Antibody Fv variants against a DUF2750 domain-containing protein

The target is a DUF2750 domain-containing protein from Alphaproteobacteria: MSIAAAHYEIFYKEIAESGVVWTIRDDAGFPTSTNQSNEAAMPFWSSETRARLTIETVASYRDFTPHQLTLEVFRDRWLVGLEKDALRVGINWSGERATGFDVAPVDVRRRLASGS

The starting Fv, numbered sequentially along each chain: VH: EVQLLESGGGLVQPGGSLRLSCAASGFTFSGYSMSWVRQAPGKGLEWVSSIIFPTGRKYYADSVKGRFTISRDNSKNTLYLQMNSLRAEDTAVYYCAREGNPYLDPDDDRPVWGQGTTVTVSS VL: QAVLTQPASLSASPGASASLTCTLRSGINVGDYSIYWYQQKPGSPPQYLLRYISDSSKQQGSGVPSRFSGSKDASANAGILLISGLQSEDEADYYCMIEQSGRQVFGGGTKLTVL

The two are predicted to dock like this:
């Protein structure tokens, strides 16, 4: 299992346990990043520690601050909005290049509703 | 109060051009996706184009792709639709719409529409 | 095949309920989409009524009475607009809409007549 795949899988475990999801923001709003396939994503982390490590490690994020969401707000409002805005969900990005899995919001919603 | 005011409609011959404007007030314009939706006489609603916050990406209905260009000027709180190579089937009322912003308070997450401006393409 | 299908017309009596359907084509699942509903009266722009994805993710439009509500019928692959306690002013055209990766798709609309 790759590091990205491990971070992807633990995202769901940690948010189910904590009931919260983290992103980052500045005064202008929430950041996005575009991959080489021209797909834009907004990043999310399963813990404050992961988010803070990323803003401390990734130069372009240095001036951002952590932003907490409840799992309910993430699932019920933000995922719907990301689909509307044609944005993918960046899951637990890590390292100096902020690498990780980017997935469709509908797939995140389906994963959160697993067993349904 | 959120307000959207469209202008620039009128009568134009097939093959002509028009630029529609939508003046926005009462909200932080730069923080919202914006769209154009049209309605031909006696017909239903047809989405035309959107410009997406935060990426700035532009999307078009297949019926207008390559002929219409959506743009915005955040310093003037104005959305535009440049319409080229107009056809009779482009005749419609054109509505400007602010899309919801799901990242804000629920009261700010509602779509808002303008009153419309009429475009008539006729020879 | 149209992405969203609405019946062209529906009639119901004052005080009754009307159930307006918005059926998604095969290949997409109503459970994955927020279903937006708009009301339009003659000579006026459309008015946002509500959106519905689930009971925990729904929103009423500003000033829209609670007798307007949204739901989904998963077995029919359809969004539902329920209007209870019909009043004469509810006579209008009703449109559903979904969003797909930056695009919007409207249904053809239903003309509701209150007799």
């Amino acid at each position: 299992m790759s590091i990205a795949a491990a971070h992807y899988e633990i995202f769901y475990k940690e948010i189910a346990e904590s009931g919260v999801v983290w992103t980052i923001r500045d005064d202008a709003g929430f950041p996005t990043s575009t991959n080489q396939s021209n797909e834009a994503a907004m990043p999310f982390w399963s813990s404050e520690t992961r988010a803070r490590l990323t803003i401390e490690t990734v130069a372009s994020y240095r001036d951002f601050t952590p932003h907490q969401l409840t799992l309910e707000v993430f699932r019920d409002r933000w995922l719907v909005g990301l689909e509307k805005d044609a944005l993918r969900v960046g899951i637990n990005w890590s390292g100096e290049r902020a690498t990780g899995f980017d997935v469709a919001p509908v797939d995140v919603r389906r994963r959160l509703a697993s067993g349904s | 109060e959120v307000q959207l005011l469209e202008s620039g409609g009128g009568l134009v011959q097939p093959g002509g051009s028009l630029r529609l404007s939508c003046a926005a007030s009462g909200f932080t314009f730069s923080g919202y996706s914006m769209s154009w939706v049209r309605q031909a006489p006696g017909k239903g609603l047809e989405w035309v184009s959107s410009i997406i916050f935060p990426t700035g990406r532009k999307y078009y209905a297949d019926s207008v792709k390559g002929r219409f260009t959506i743009s915005r000027d955040n310093s003037k709180n104005t959305l535009y639709l440049q319409m080229n190579s107009l056809r009779a089937e482009d005749t419609a009322v054109y509505y400007c719409a602010r899309e919801g912003n799901p990242y804000l308070d629920p009261d700010d997450d509602r779509p808002v529409w303008g009153q419309g401006t009429t475009v008539t393409v006729s020879s | 095949q149209a992405v969203l299908t609405q019946p062209a017309s529906l009639s119901a009596s004052p005080g009754a309920s009307a159930s307006l359907t918005c059926t998604l084509r095969s290949g997409i699942n109503v459970g994955d989409y927020s279903i937006y509903w708009y009301q339009q009266k003659p000579g006026s722009p459309p008015q946002y009524l509500l959106r519905y994805i689930s009971d925990s993710s729904k929103q009423q439009g500003s000033g829209v009475p609670s007798r307007f509500s949204g739901s989904k019928d998963a077995s029919a692959n359809a969004g539902i607009l329920l209007i209870s306690g019909l009043q004469s002013e509810d006579e209008a055209d009703y449109y559903c809409m979904i969003e797909q990766s930056g695009r919007q798709v409207f249904g053809g609309g239903t003309k509701l007549t209150v007799l």

All structures and binding outcomes described here are computed predictions, not measurements.

What does heavy-chain p.Tyr103Met do to binding?

Prediction: It weakens binding relative to the starting Fv, which remains the baseline. In CDR-H3, Tyr103 rests against target Phe30, Trp78 and Leu82 and hydrogen-bonds to target Asp85. The variant yields no reliable pose, plausibly because methionine lacks both the ring and the hydroxyl.

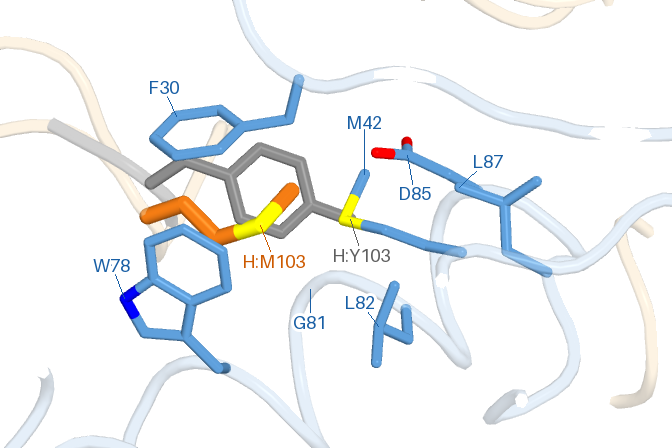
Heavy-chain p.Tyr103Met, with the old side chain gray, the new one orange, and target residues including Phe30, Trp78 and Asp85 blue. The close-ups each come from a single predicted structure, whose polar contacts are dashed; the text counts only contacts that most of the models share.

Where does the heavy-chain p.Ser33Thr + p.Ile52Asp design land relative to the baseline?

Prediction: Below it. Ser33 in CDR-H1 only grazes target Lys84 and Asp85, while Ile52 in CDR-H2 packs against that aspartate. The new complex is uncertain. Asp52 may repel target Asp85, but the two mutations cannot be judged separately.

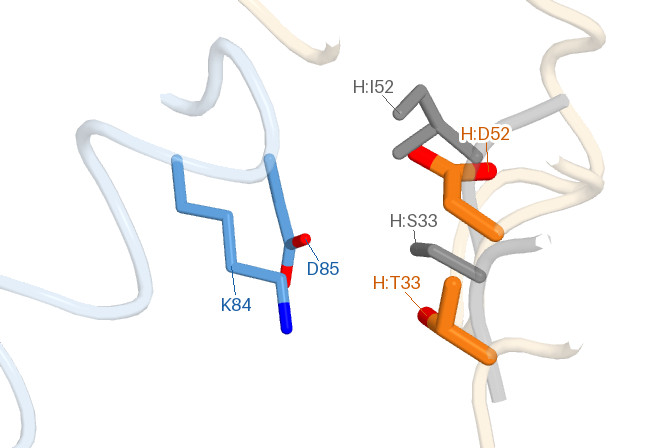
Heavy-chain p.Ser33Thr + p.Ile52Asp with target Lys84 and Asp85.

What consequence does heavy-chain p.Ile52Phe have for binding to the target?

Prediction: Binding becomes weaker, and no dependable pose emerges. Phenylalanine keeps the position hydrophobic, but its ring may be too bulky for the space isoleucine fills beside target Asp85.

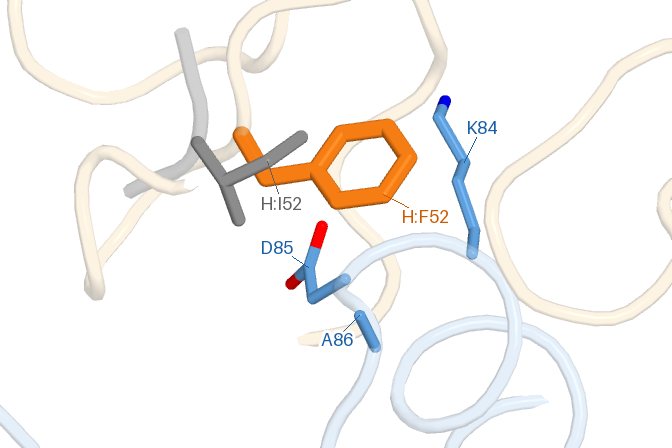
Heavy-chain p.Ile52Phe with target Lys84, Asp85 and Ala86.

Does the heavy-chain p.Asp109Lys design show enhanced affinity over the baseline?

Prediction: No, diminished. Asp109 in CDR-H3 lies just within reach of target Arg77. The variant cannot be placed with confidence, though reversing the charge beside an arginine likely causes repulsion.

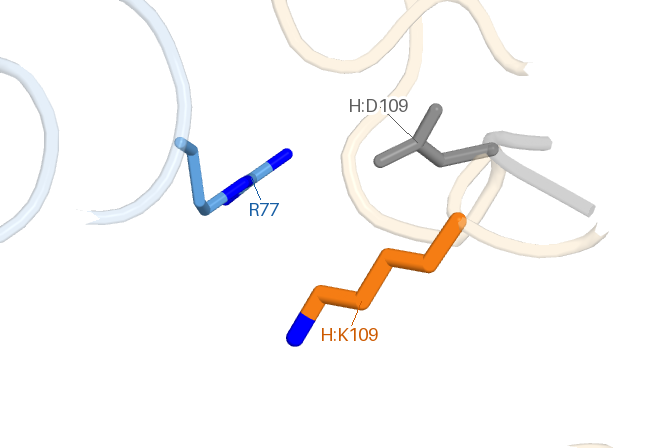
Heavy-chain p.Asp109Lys with target Arg77.

What does heavy-chain p.Gly100Ser do to binding?

Prediction: It strengthens binding greatly, and this design becomes the baseline. Both residues make a backbone hydrogen bond to target Lys84. Elsewhere, heavy-chain Tyr103 adds packing against target Asp85, and light-chain Ser101 gains a backbone hydrogen bond with target Glu83. Light-chain Arg51 also nears the like-charged target Arg77, and light-chain Ile53 leaves target Arg109. Serine adds no contact itself, so it may help by making CDR-H3 less flexible.

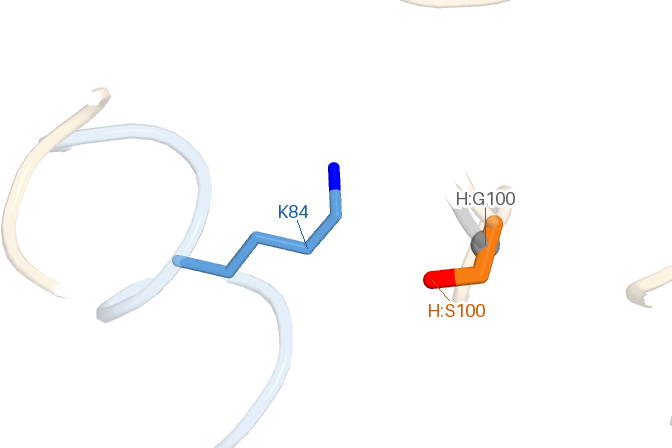
Heavy-chain p.Gly100Ser with target Lys84.

Where does the heavy-chain p.Tyr103Trp design land relative to the baseline?

Prediction: Far below it. Tryptophan still meets target Phe30, Met42 and Trp78 but loses Leu82 and Asp85, including the hydrogen bond. Heavy-chain Glu99 gains packing against target Lys84, while heavy-chain Pro54 parts from target Leu87. An aromatic ring is apparently not enough without tyrosine's size and hydroxyl.

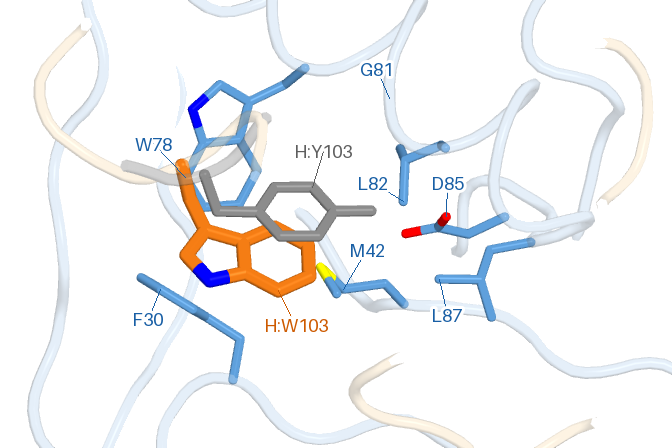
Heavy-chain p.Tyr103Trp with target Phe30, Met42, Trp78, Leu82 and Asp85.

What consequence does heavy-chain p.Phe53Pro + p.Tyr103Leu have for binding?

Prediction: Binding becomes much weaker, with no trustworthy pose. Phe53 in CDR-H2 only brushes target Ala28 and Asp85, whereas Tyr103 fills a hydrophobic pocket. Leucine cannot supply the hydroxyl's hydrogen bond, and proline may distort its loop, so either mutation could contribute.

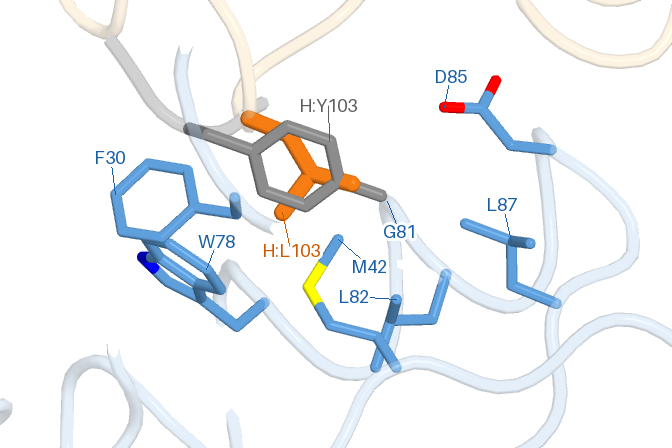
Heavy-chain p.Tyr103Leu with target Phe30, Trp78, Leu82 and Asp85.

Does the heavy-chain p.Gly31Leu design show enhanced affinity over the baseline?

Prediction: No, comparable, and the mutation is not kept. Gly31 in CDR-H1 has no consistent target contact, and leucine merely skims target Ala28, probably burying too little surface to matter.

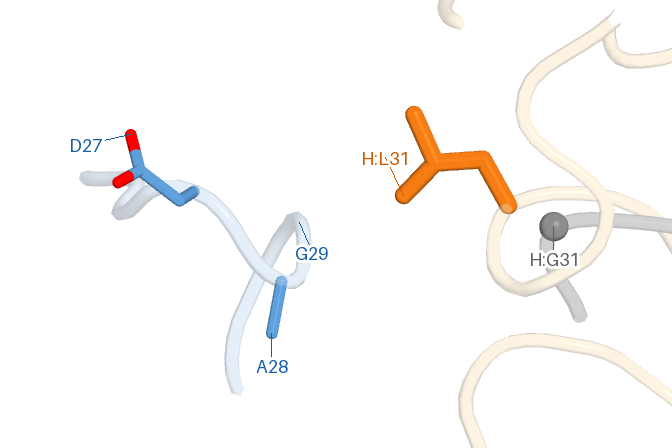
Heavy-chain p.Gly31Leu with target Asp27, Ala28 and Gly29.

What does heavy-chain p.Arg57Asn + light-chain p.Ile53Phe do to binding?

Prediction: It strengthens binding, and both mutations enter the baseline. In CDR-H2, Asn57 gives up arginine's hydrogen bonds to target Thr34 and Asn38 and finds no lasting partner. In CDR-L2, Phe53 keeps isoleucine's packing against target Val80 and extends it to Asp76. The broader ring may outweigh the lost bonds, but neither mutation is tested alone.

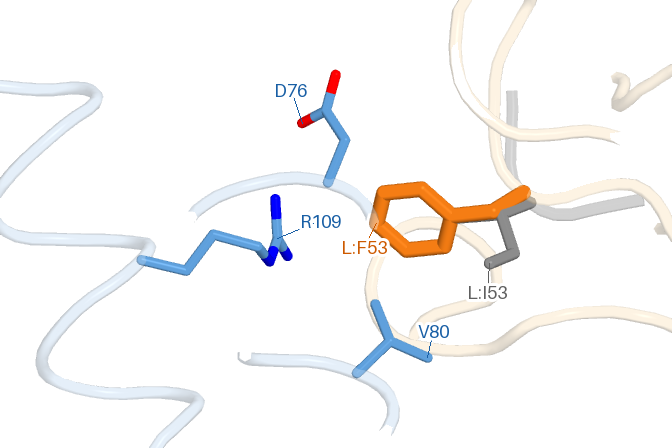
Light-chain p.Ile53Phe with target Asp76, Val80 and Arg109.

Where does the heavy-chain p.Tyr103Leu + light-chain p.Ser57Gln design land relative to the baseline?

Prediction: Far below it. The pose shifts, leaving heavy-chain Leu103 against target Arg109, outside tyrosine's pocket. In CDR-L2, Gln57 loses serine's packing and hydrogen bond with target Asp76 and only grazes Arg109. Heavy-chain Thr55 picks up target Asp85, but a hydrogen bond to target Arg77, a salt bridge to Arg109 and packing on Leu87 disappear. Removing two anchors together may let the Fv slide.

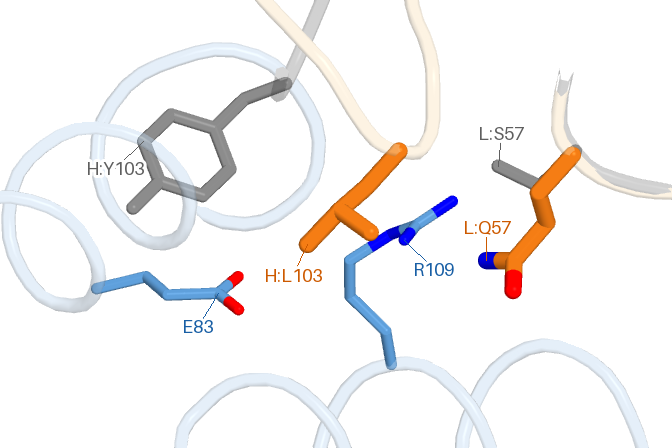
Heavy-chain p.Tyr103Leu + light-chain p.Ser57Gln with target Glu83 and Arg109, the old binder overlaid on the new pose.

What consequence does heavy-chain p.Thr55Asn + light-chain p.Asn29Ser have for binding?

Prediction: None of note, so the baseline stands. In CDR-H2, Asn55 skims target Thr32, Ala40 and Leu87 just as threonine does, while Ser29 in CDR-L1 drops a faint contact with target Arg110. Heavy-chain Pro54 adds packing against target Asp85, but both mutated positions appear peripheral.

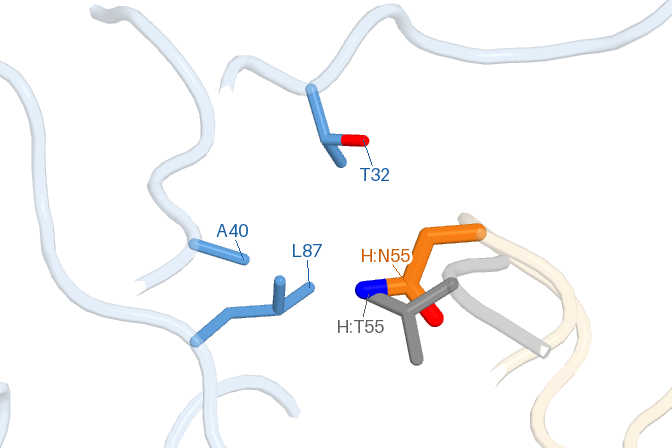
Heavy-chain p.Thr55Asn with target Thr32, Ala40 and Leu87.

Does the heavy-chain p.Pro54Leu design show enhanced affinity over the baseline?

Prediction: Yes, greatly enhanced, and it becomes the baseline. Pro54 in CDR-H2 packs against target Thr32 and Leu87; leucine touches these only lightly but also reaches target Phe30, Met42 and Asp85. Such slight contacts do not readily explain the gain. Leucine may cover the hydrophobic patch better, or removing proline may relax the loop.

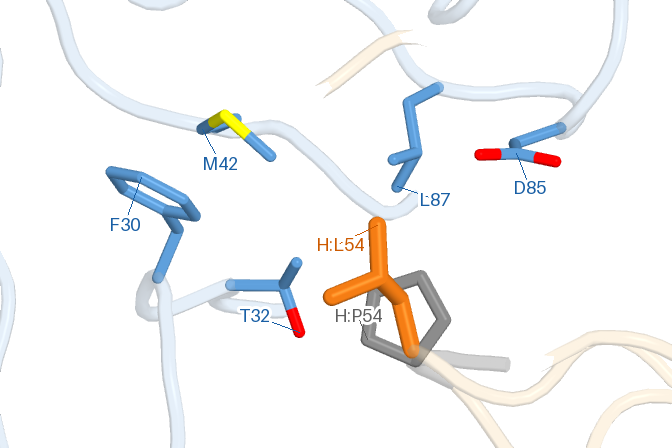
Heavy-chain p.Pro54Leu with target Phe30, Thr32, Met42, Asp85 and Leu87.

What does heavy-chain p.Tyr103Leu + p.Pro106Arg do to binding?

Prediction: It weakens binding sharply. Of tyrosine's partners, Leu103 retains only target Trp78, losing the hydrogen bonds to Gly81 and Asp85. Further along CDR-H3, Arg106 abandons proline's packing against target Arg77, perhaps through charge repulsion. Light-chain Ser54 also loses its hydrogen bond to target Asp76. Either mutation may share the blame.

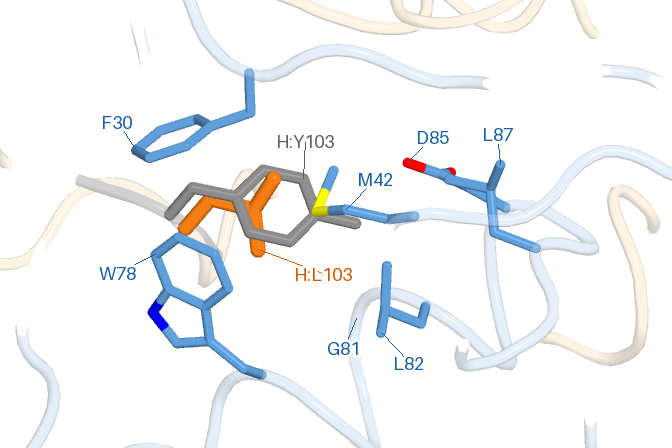
Heavy-chain p.Tyr103Leu with target Trp78, Gly81 and Asp85.

Where does the heavy-chain p.Asp105Pro design land relative to the baseline?

Prediction: On par, and it is not carried forward. Asp105 in CDR-H3 makes only glancing contact with target Arg77, and proline has no steady partner, so there seems little to lose.

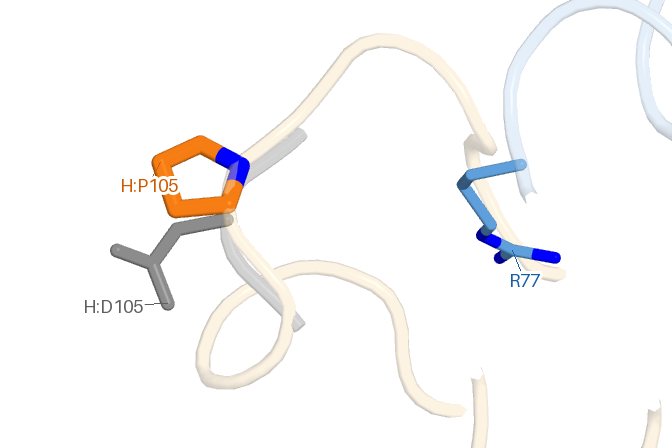
Heavy-chain p.Asp105Pro with target Arg77.

What consequence does light-chain p.Asn29Asp + p.Phe53Lys have for binding?

Prediction: Binding becomes weaker. Asp29 trades a faint touch on target Arg110 for a salt bridge with target Arg109. Lys53, however, keeps only target Val80, losing the ring's packing against Asp76 and Arg109. That loss, or a positive charge near the arginine, may outweigh the new bridge.

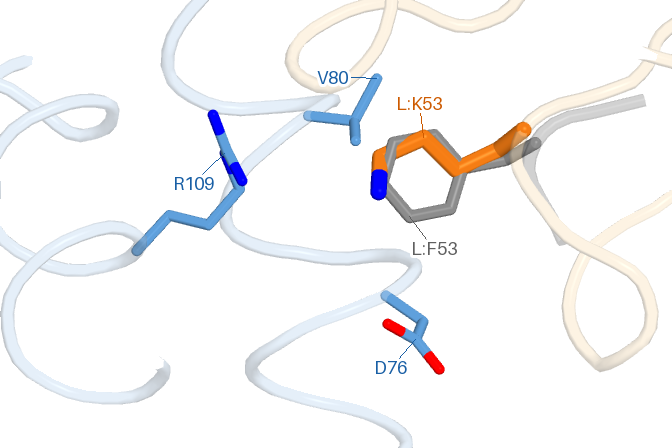
Light-chain p.Phe53Lys with target Asp76, Val80 and Arg109.

Does the heavy-chain p.Glu99Gln design show enhanced affinity over the baseline?

Prediction: No, comparable, so glutamate stays. This CDR-H3 residue's salt bridge with target Lys84 becomes a hydrogen bond, and light-chain Glu99 loses its own bridge to that lysine. Heavy-chain Ser100 and Pro102 gain contacts with it, which may compensate.

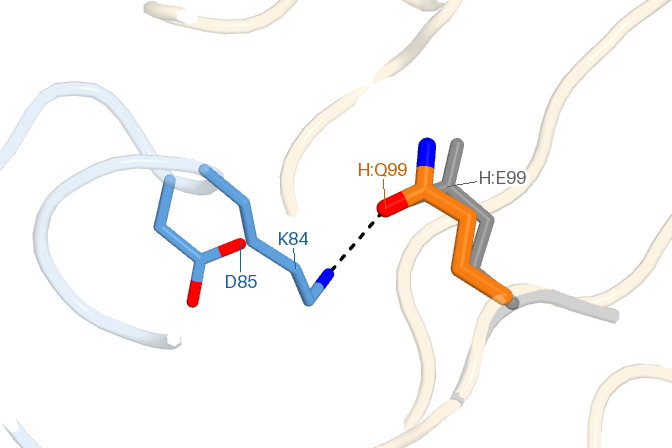
Heavy-chain p.Glu99Gln with target Lys84 and Asp85.

What does heavy-chain p.Tyr103Val do to binding?

Prediction: It weakens binding greatly. Valine still contacts target Phe30 and Trp78 but loses Met42, Leu82 and the hydrogen bonds to Gly81 and Asp85. It lacks a hydroxyl and seems too short to fill the pocket.

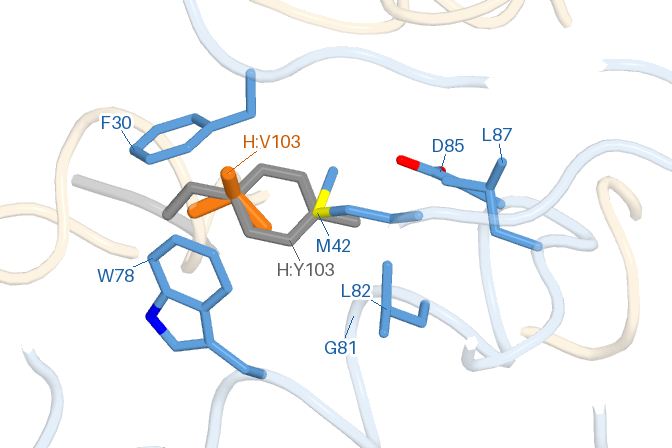
Heavy-chain p.Tyr103Val with target Phe30, Met42, Trp78, Leu82 and Asp85.

The best design, predicted to bind far better than the start, carries heavy-chain p.Pro54Leu + p.Arg57Asn + p.Gly100Ser and light-chain p.Ile53Phe: VH: EVQLLESGGGLVQPGGSLRLSCAASGFTFSGYSMSWVRQAPGKGLEWVSSIIFLTGNKYYADSVKGRFTISRDNSKNTLYLQMNSLRAEDTAVYYCARESNPYLDPDDDRPVWGQGTTVTVSS VL: QAVLTQPASLSASPGASASLTCTLRSGINVGDYSIYWYQQKPGSPPQYLLRYFSDSSKQQGSGVPSRFSGSKDASANAGILLISGLQSEDEADYYCMIEQSGRQVFGGGTKLTVL

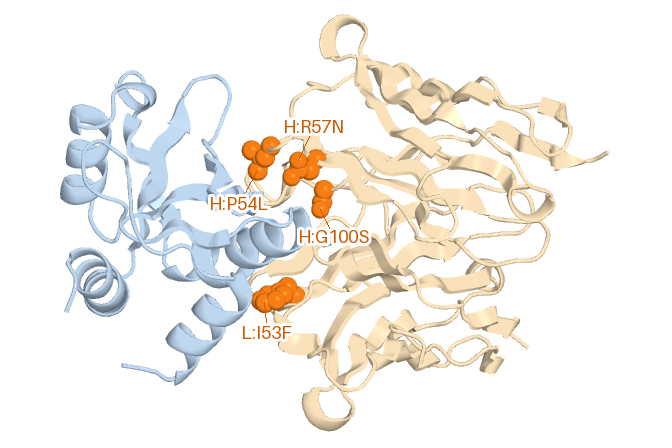
The final complex, with the target pale blue, the binder pale orange and side chains that differ from the start as orange spheres.

The predictions favor tyrosine at heavy-chain 103, its ring among target Phe30, Met42, Trp78 and Leu82 and its hydroxyl bonded to Asp85 and the Gly81 backbone. Nearby, they favor heavy-chain Ile52 against target Asp85, leucine at heavy-chain 54 beside the hydrophobic patch, and serine over glycine at heavy-chain 100. Target Arg77 is held by the CDR-H3 backbone and heavy-chain Pro106 and Asp109, while target Lys84 accepts glutamate or glutamine at heavy-chain 99.

On the light chain, the favored design spreads Phe53, introduced alongside heavy-chain Asn57, across target Asp76, Val80 and Arg109. Light-chain serines 54, 56 and 57 hydrogen-bond to target Asp76, light-chain Asp32 pairs with target Arg109 and Arg110, and the CDR-L3 backbone meets target Glu83 and Lys84.

The predictions argue against replacing heavy-chain Tyr103, enlarging heavy-chain Ile52 or adding positive charge near target Arg77. Less certainly, because the mutations come in pairs, they also disfavor aspartate at heavy-chain 52 and lysine at light-chain 53.